# Interface substitutions in a minibinder against an archaeal ASCH domain-containing protein

## The covered surface

The binder covered a patch of the target made from its N-terminal residues, neighbouring strands and several loops. The patch was mixed in character: methionine, leucine and aromatic side chains lay among a large number of arginines and lysines. The target was an ASCH domain-containing protein from Archaea, and the sequence shown may be one domain of it.

Target sequence: MLMLLFNRCLVEPILTGRKVETRRVWKRCLVKPNRVYTASTDYSRDGIFARLYIKYVKRQRLGEMSDEDAMLEGFSSLEEFKNVWVGCYGIDSWDPMLEVYVIGFKVVDATTATITHPECCCRAESPHSLMSPLPSQA

The binder was a helical minibinder of 79 residues.

Starting binder sequence: DQEEREMRLYIIALLTLVTDFMKNGTAVNAAPFDALSRENKEDVIDQVDQMLPPKARRNMLAWLRKHDPDLYEKFMAEQ

Each call on binding below is a prediction resting on a modelled interface; structures and outcomes alike were computed, not measured.

In the starting model, binder helix 1 lay over target residues M1, M3, Y43 and S44, with E4 forming a salt bridge to target R45. Binder helix 3 supplied N40 and D43, whose side chains hydrogen-bonded to the backbone of target M1, and D46 and D49, which formed salt bridges with target R28. Q50 sat near target W26 and L30, and F75 of helix 5 lay against R28. Each variant below was built on the best design so far and compared with it.

## The helix 5 edge at R28

The first substitution was F75->R, in binder helix 5. Upon this change, the complex with the target was predicted to form about as readily, and F75 was kept. The phenylalanine had packed on target R28; the arginine instead placed a like charge close to it. Elsewhere, the side chain of binder Q47 gained a hydrogen bond to the backbone of target M3. That gain may have offset the unfavourable pairing of two positive charges.

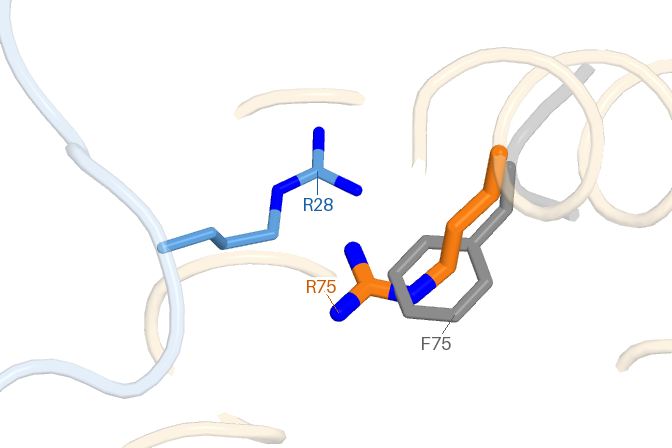
Close-up of F75->R, with the old side chain gray, the new one orange and target residue R28 blue. Here and below, any dashes link polar atoms that lie close in one sampled model; the discussion ignores those that don't recur across predictions.

## The helix 1 and helix 3 contacts around M1

The next variant combined Y10->V in helix 1 with Q47->T in helix 3. It was predicted to lose affinity for the target, and neither change was carried forward. Y10 had packed on target M1, while Q47 had packed on L2 and hydrogen-bonded to Y43. The model gave no reliable placement for either new side chain. Both replacements were smaller, so reduced reach is a plausible cause, but the two effects could not be separated.

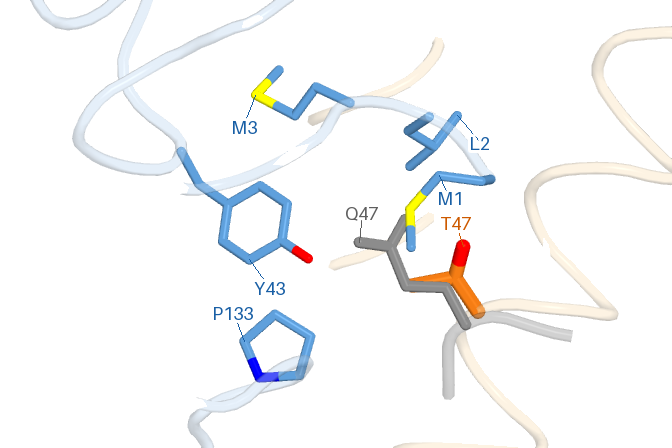
Close-up of Q47->T, with target residues M1, L2, M3, Y43 and P133.

E4->I in helix 1 was then paired with N40->S in helix 3. The predicted annotation for the pair was affinity-reducing, and the best design so far stood. E4 had both packed on target R45 and formed a salt bridge with it; N40 had hydrogen-bonded through its side chain to the backbone of M1. The new contacts could not be assigned with confidence. Isoleucine carries no charge to pair with R45, which probably contributed, although the share due to N40->S remained unknown.

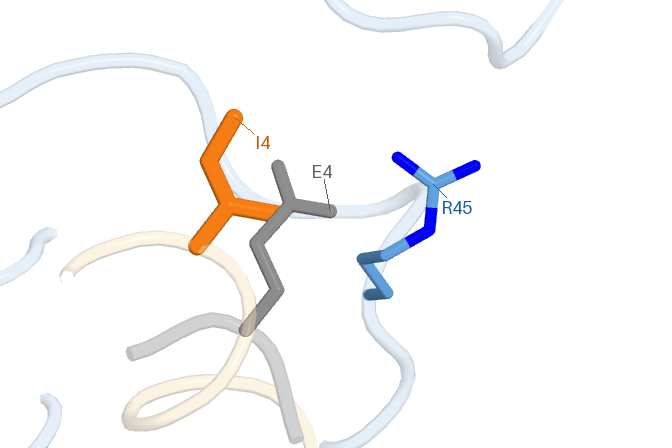
Close-up of E4->I, with target residue R45.

E6->V followed, also in helix 1. What it produced, where the target was concerned, was predicted to be essentially unaltered binding, and E6 was retained. The glutamate had packed on target M1, whereas the shorter valine made only slight contact there. The loss of most of this contact without a clear penalty suggests that E6 contributed little through it.

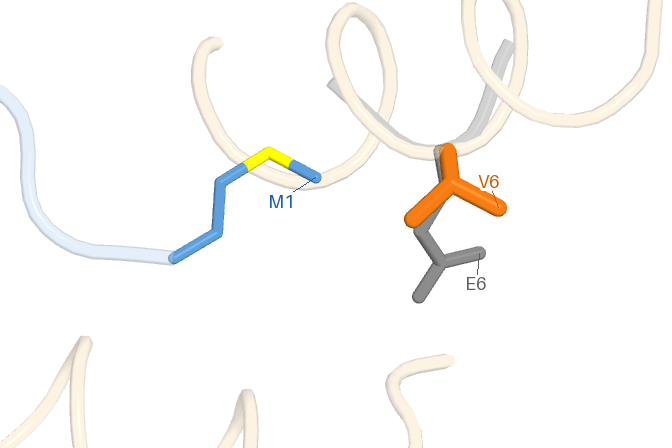
Close-up of E6->V, with target residue M1.

Y10->D returned to the helix 1 position facing target M1, this time as a single substitution. With it, the binder was predicted to grip the target worse, so Y10 stayed. The tyrosine had packed on M1; no dependable pose was available for the aspartate. A small, charged side chain is a poor substitute for an aromatic ring against methionine, which is the likely reason for the loss.

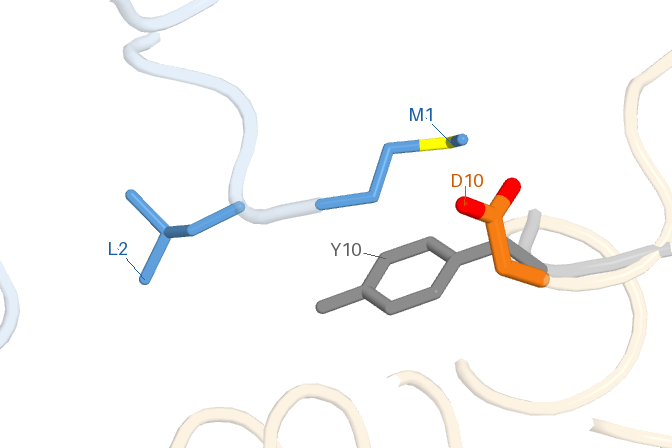
Close-up of Y10->D, the variant laid onto the earlier design's pose, with target residues M1 and L2.

## Helix 3 over the W26–L30 loop

Q50->M changed a helix 3 residue beside the target loop. It was predicted to render the binder neither more nor less potent, and Q50 was kept. The glutamine side chain had hydrogen-bonded to the backbone of target V25 and K27 while packing on W26 and L30. Methionine preserved the packing but not the hydrogen bonds, and the backbone hydrogen bond from binder D49 to K27 also disappeared. Better apolar packing may have compensated for the lost polar contacts.

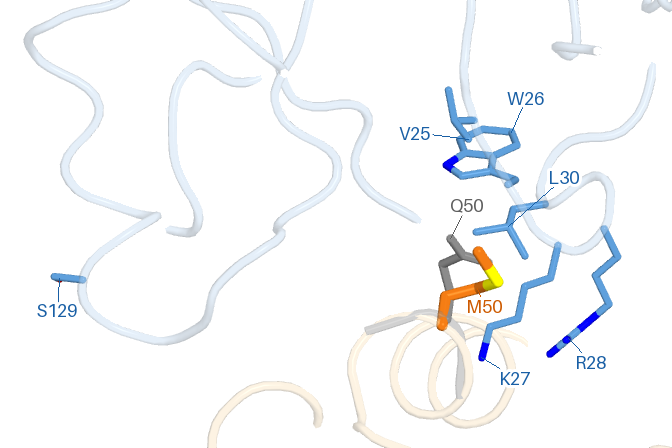
Close-up of Q50->M, with target residues V25, W26, K27, R28, L30 and S129.

## The N-terminal end of helix 1

E3->Y and R8->A were introduced together in helix 1. Upon these changes, the complex was predicted to form more readily, and both were carried forward. E3 had made only marginal contact with target M1; Y3 packed on M1 and R51 and hydrogen-bonded to T38. R8 had no steady contact, and A8 only grazed R45. Binder I11 also came to pack on R45, and D43 on L2, while the Q47 side chain exchanged its hydrogen bond to Y43 for one to the backbone of M3. The new tyrosine contacts offer a likely explanation, but the contribution of R8->A was not isolated.

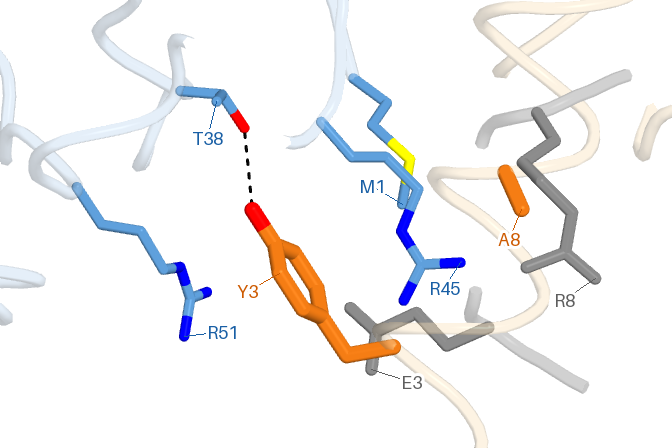
Close-up of E3->Y and R8->A, with target residues M1, T38, R45 and R51.

## The acidic face of helix 3

D49->Q removed a negative charge from helix 3. The variant was predicted to lose affinity for the target, and D49 was retained. In the best design so far, D49 formed a salt bridge with target K27; Q49 made no steady contact. Binder D46 gained packing on L30, but this did not rescue the variant. The uncharged glutamine could not replace the salt bridge, which probably accounts for the loss.

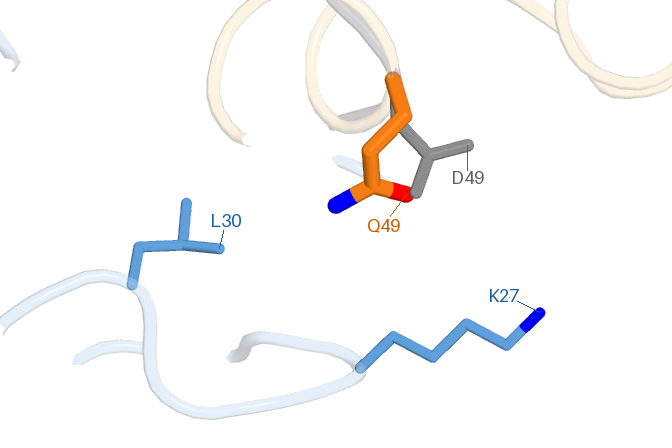
Close-up of D49->Q, with target residues K27 and L30.

Q50->L came next, at the neighbouring helix 3 position. Its predicted annotation was affinity-enhancing, and L50 was carried forward. Before the change, Q50 had packed on target W26 and L30; L50 packed on L30 alone. Around it, however, D46 gained packing on L30 and Q47 on Y43. A compact apolar side chain seems well suited to L30, and the neighbouring contacts may have helped.

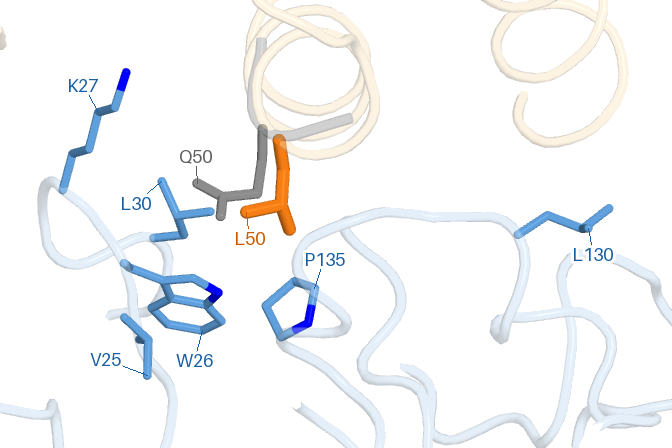
Close-up of Q50->L, with target residues V25, W26, K27, L30, L130 and P135.

D46->L in helix 3 was combined with Q79->L at the C-terminal end. What the pair produced, where the target was concerned, was predicted to be much weaker binding, and neither was kept. D46 had formed a salt bridge with target R28 and packed on L30; Q79 had only a marginal contact with R28. Neither leucine could be placed reliably. Loss of the negative charge opposite R28 is the more probable cause, though the pairing leaves some doubt.

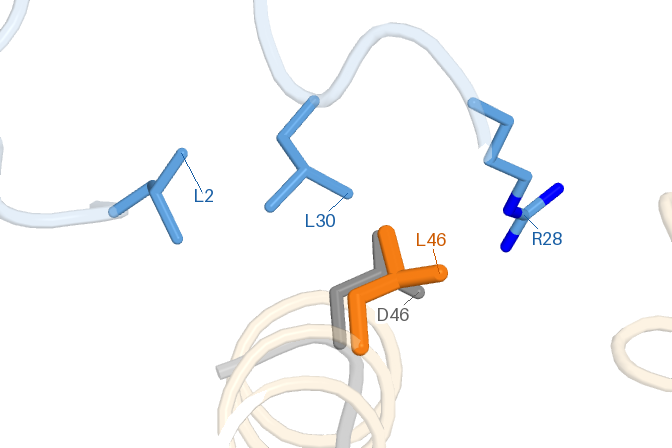
Close-up of D46->L, with target residues L2, R28 and L30.

I11->V in helix 1 was then joined to D46->W in helix 3. With both, the binder was predicted to grip the target far worse, and the best design so far remained in place. I11 had packed on target M3 and R45, and D46 had held its salt bridge with R28 and its packing on L30. The replacement contacts were again unresolved. Tryptophan, like leucine, cannot supply the charge that paired with R28, but the smaller V11 may also have contributed.

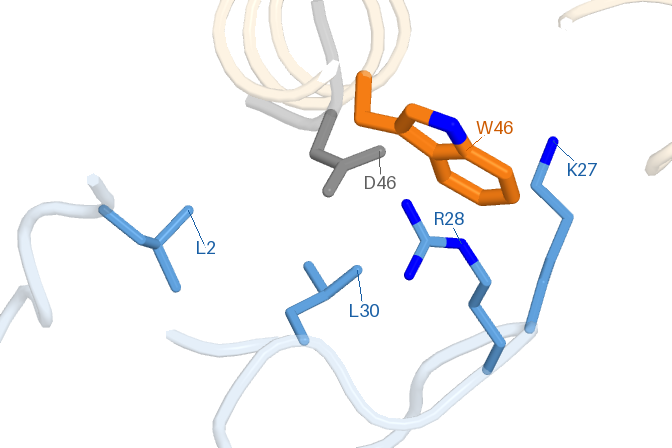
Close-up of D46->W, with target residues L2, K27, R28 and L30.

## The helix 1 centre at M3 and Y43

L14->M in helix 1 was paired with E73->A in helix 5. Together they were predicted to render the binder more potent at binding the target, and both were carried forward. L14 had packed on target Y43; M14 packed on both Y43 and M3. Position 73 had no steady contact before or after. D49 gained a salt bridge with R28, while that of binder E78 with R28 was lost, as was the packing of Q47 on Y43. The longer, flexible methionine may have helped by reaching M3, but the effect of E73->A was not separated.

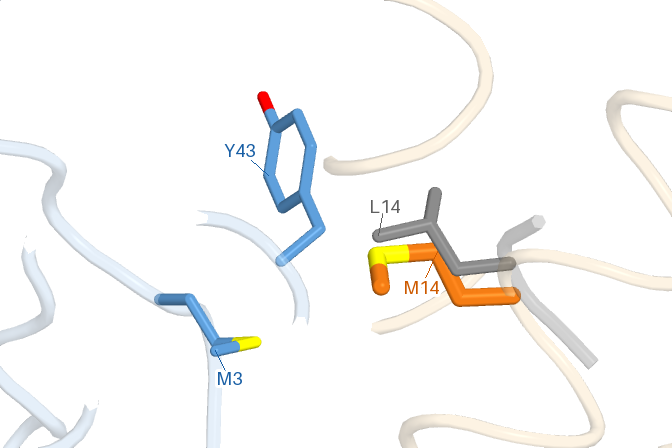
Close-up of L14->M, with target residues M3 and Y43.

E6->W placed a large aromatic residue near the start of helix 1. Upon this substitution, the complex was predicted to form far less readily, and E6 was kept. Both side chains packed on target M1, and binder Y10 even gained a side-chain hydrogen bond to the M1 backbone. Yet Y3 and M7 lost their packing on M1, and M14 lost its packing on M3. The bulk of tryptophan probably disturbed these neighbours.

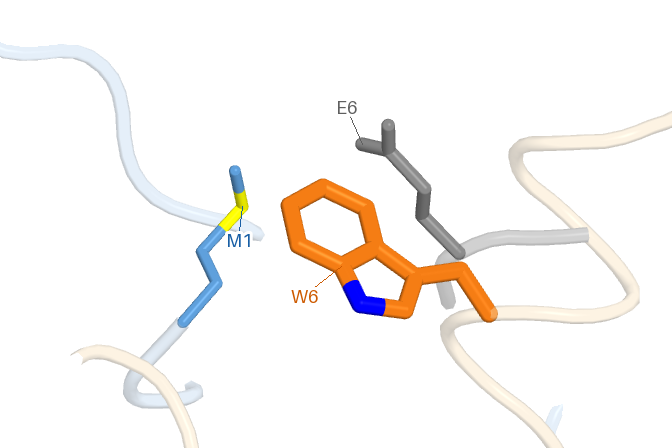
Close-up of E6->W, with target residue M1.

I12->P lay in helix 1 but away from the target. The variant was predicted to gain affinity, and P12 was carried forward. Neither isoleucine nor proline made steady target contact. Binder I11 gained packing on S44, while M14 gave up its packing on M3. These modest exchanges do not explain the improvement, and proline is often disruptive within a helix, so no general rule follows from it.

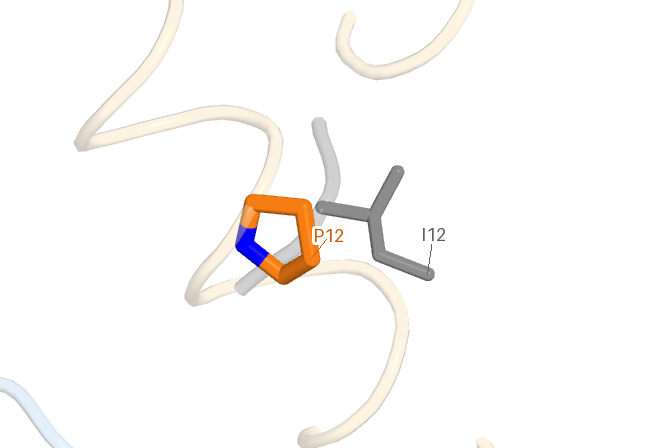
Close-up of I12->P; no target residue is close enough to be drawn.

## Helices 1 and 3 together

I11->M in helix 1 was combined with D46->M in helix 3. The predicted annotation was affinity-reducing, and neither was retained. M11 kept the packing of I11 on target M3, S44 and R45 and added Y43. M46 packed on L2 and L30 but lost D46's salt bridge with R28, and the D49 salt bridge to R28 disappeared as well. M7 gained packing on R45 and the F75 backbone gained a hydrogen bond to R28, while Y10 lost its packing on M3. The missing charge pairs probably outweighed the added packing.

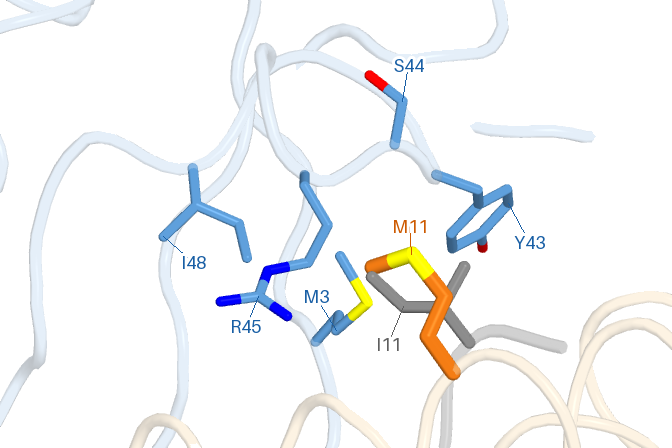
Close-up of I11->M, with target residues M3, Y43, S44, R45 and I48.

L50->W enlarged the apolar side chain on helix 3. What it produced, where the target was concerned, was predicted to be weaker binding, and L50 stayed. Leucine had packed on target L30, L130 and M131; tryptophan packed on W26, L30, L134 and P135. Binder D43 lost its hydrogen bond to the L2 backbone and its packing on L2, and D46 lost its packing on L30. The larger ring system probably fitted less well among these neighbours.

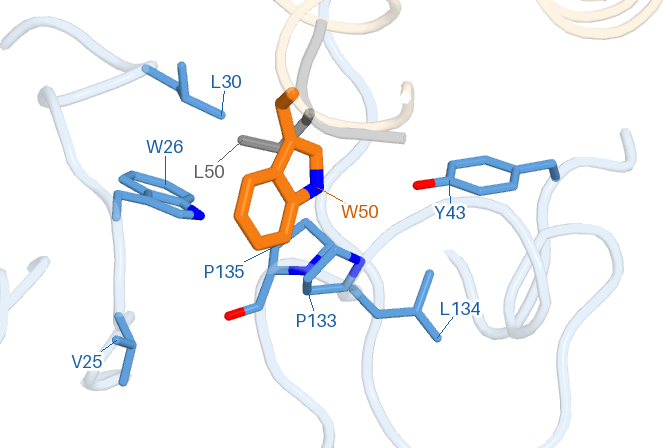
Close-up of L50->W, with target residues V25, W26, L30, Y43, P133, L134 and P135.

M14->L in helix 1 and L50->E in helix 3 formed the next pair. With them, the binder was predicted to grip the target worse, and neither was adopted. L14 still packed on target Y43. E50 packed on W26 and L30 and hydrogen-bonded through its side chain to the K27 backbone, but the leucine's contacts with L130 and M131 were gone. Y10 gained packing on L2, L15 on Y43, and the D49 backbone a hydrogen bond to K27; D46 lost its packing on L30. A charged side chain probably suited this apolar pocket poorly, although M14->L may have contributed.

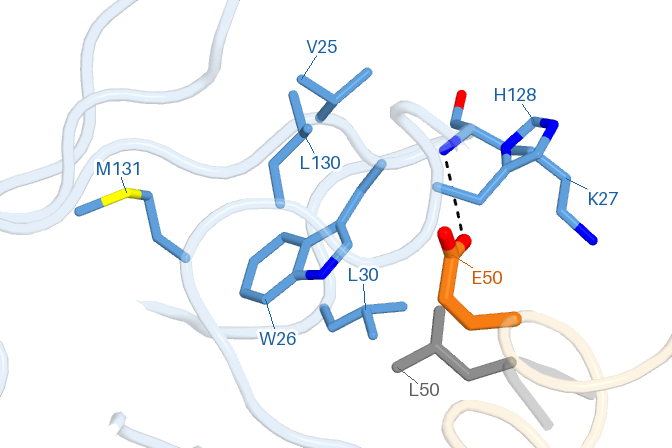
Close-up of L50->E, with target residues V25, W26, K27, L30, H128, L130 and M131.

## The final complex

The best design overall was the one carrying Y3, A8, P12, M14, L50 and A73. It was predicted to bind far better than the starting binder.

Final binder sequence: DQYEREMALYIPAMLTLVTDFMKNGTAVNAAPFDALSRENKEDVIDQVDLMLPPKARRNMLAWLRKHDPDLYAKFMAEQ

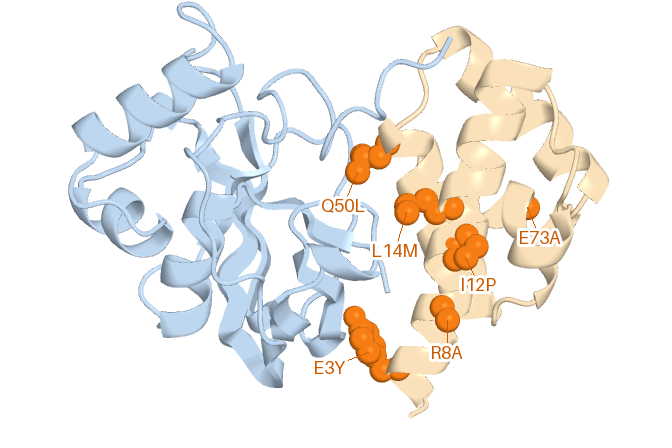
The whole final complex, target pale blue and binder pale orange, with the side chains that differ from the start as orange spheres.

## What this target wants from a binder

The predictions favored an aromatic residue at position 10, against target M1 and M3, and a tyrosine at position 3, near M1, T38 and R51, although the latter arrived together with R8->A. Position 6 tolerated a small side chain but not tryptophan. At position 14, an apolar side chain against Y43 was suitable; the preference for methionine over leucine remained tentative.

On helix 3, acidic residues at positions 46 and 49 suited the basic loop around K27 and R28. Every replacement of D46 was unfavourable, though always alongside another change; the evidence for D49 came from a single substitution. E4 probably played a similar role opposite R45. Position 50 favored leucine, with methionine earlier about equal to glutamine, while tryptophan and, less certainly, glutamate were unfavourable.

Overall, the predictions favor compact apolar or aromatic contacts around M1, M3, L30 and Y43, framed by negative charges facing the target's arginines and lysines. They advise against giving up those charges for extra packing, and against adding bulk where neighbouring side chains already fit closely.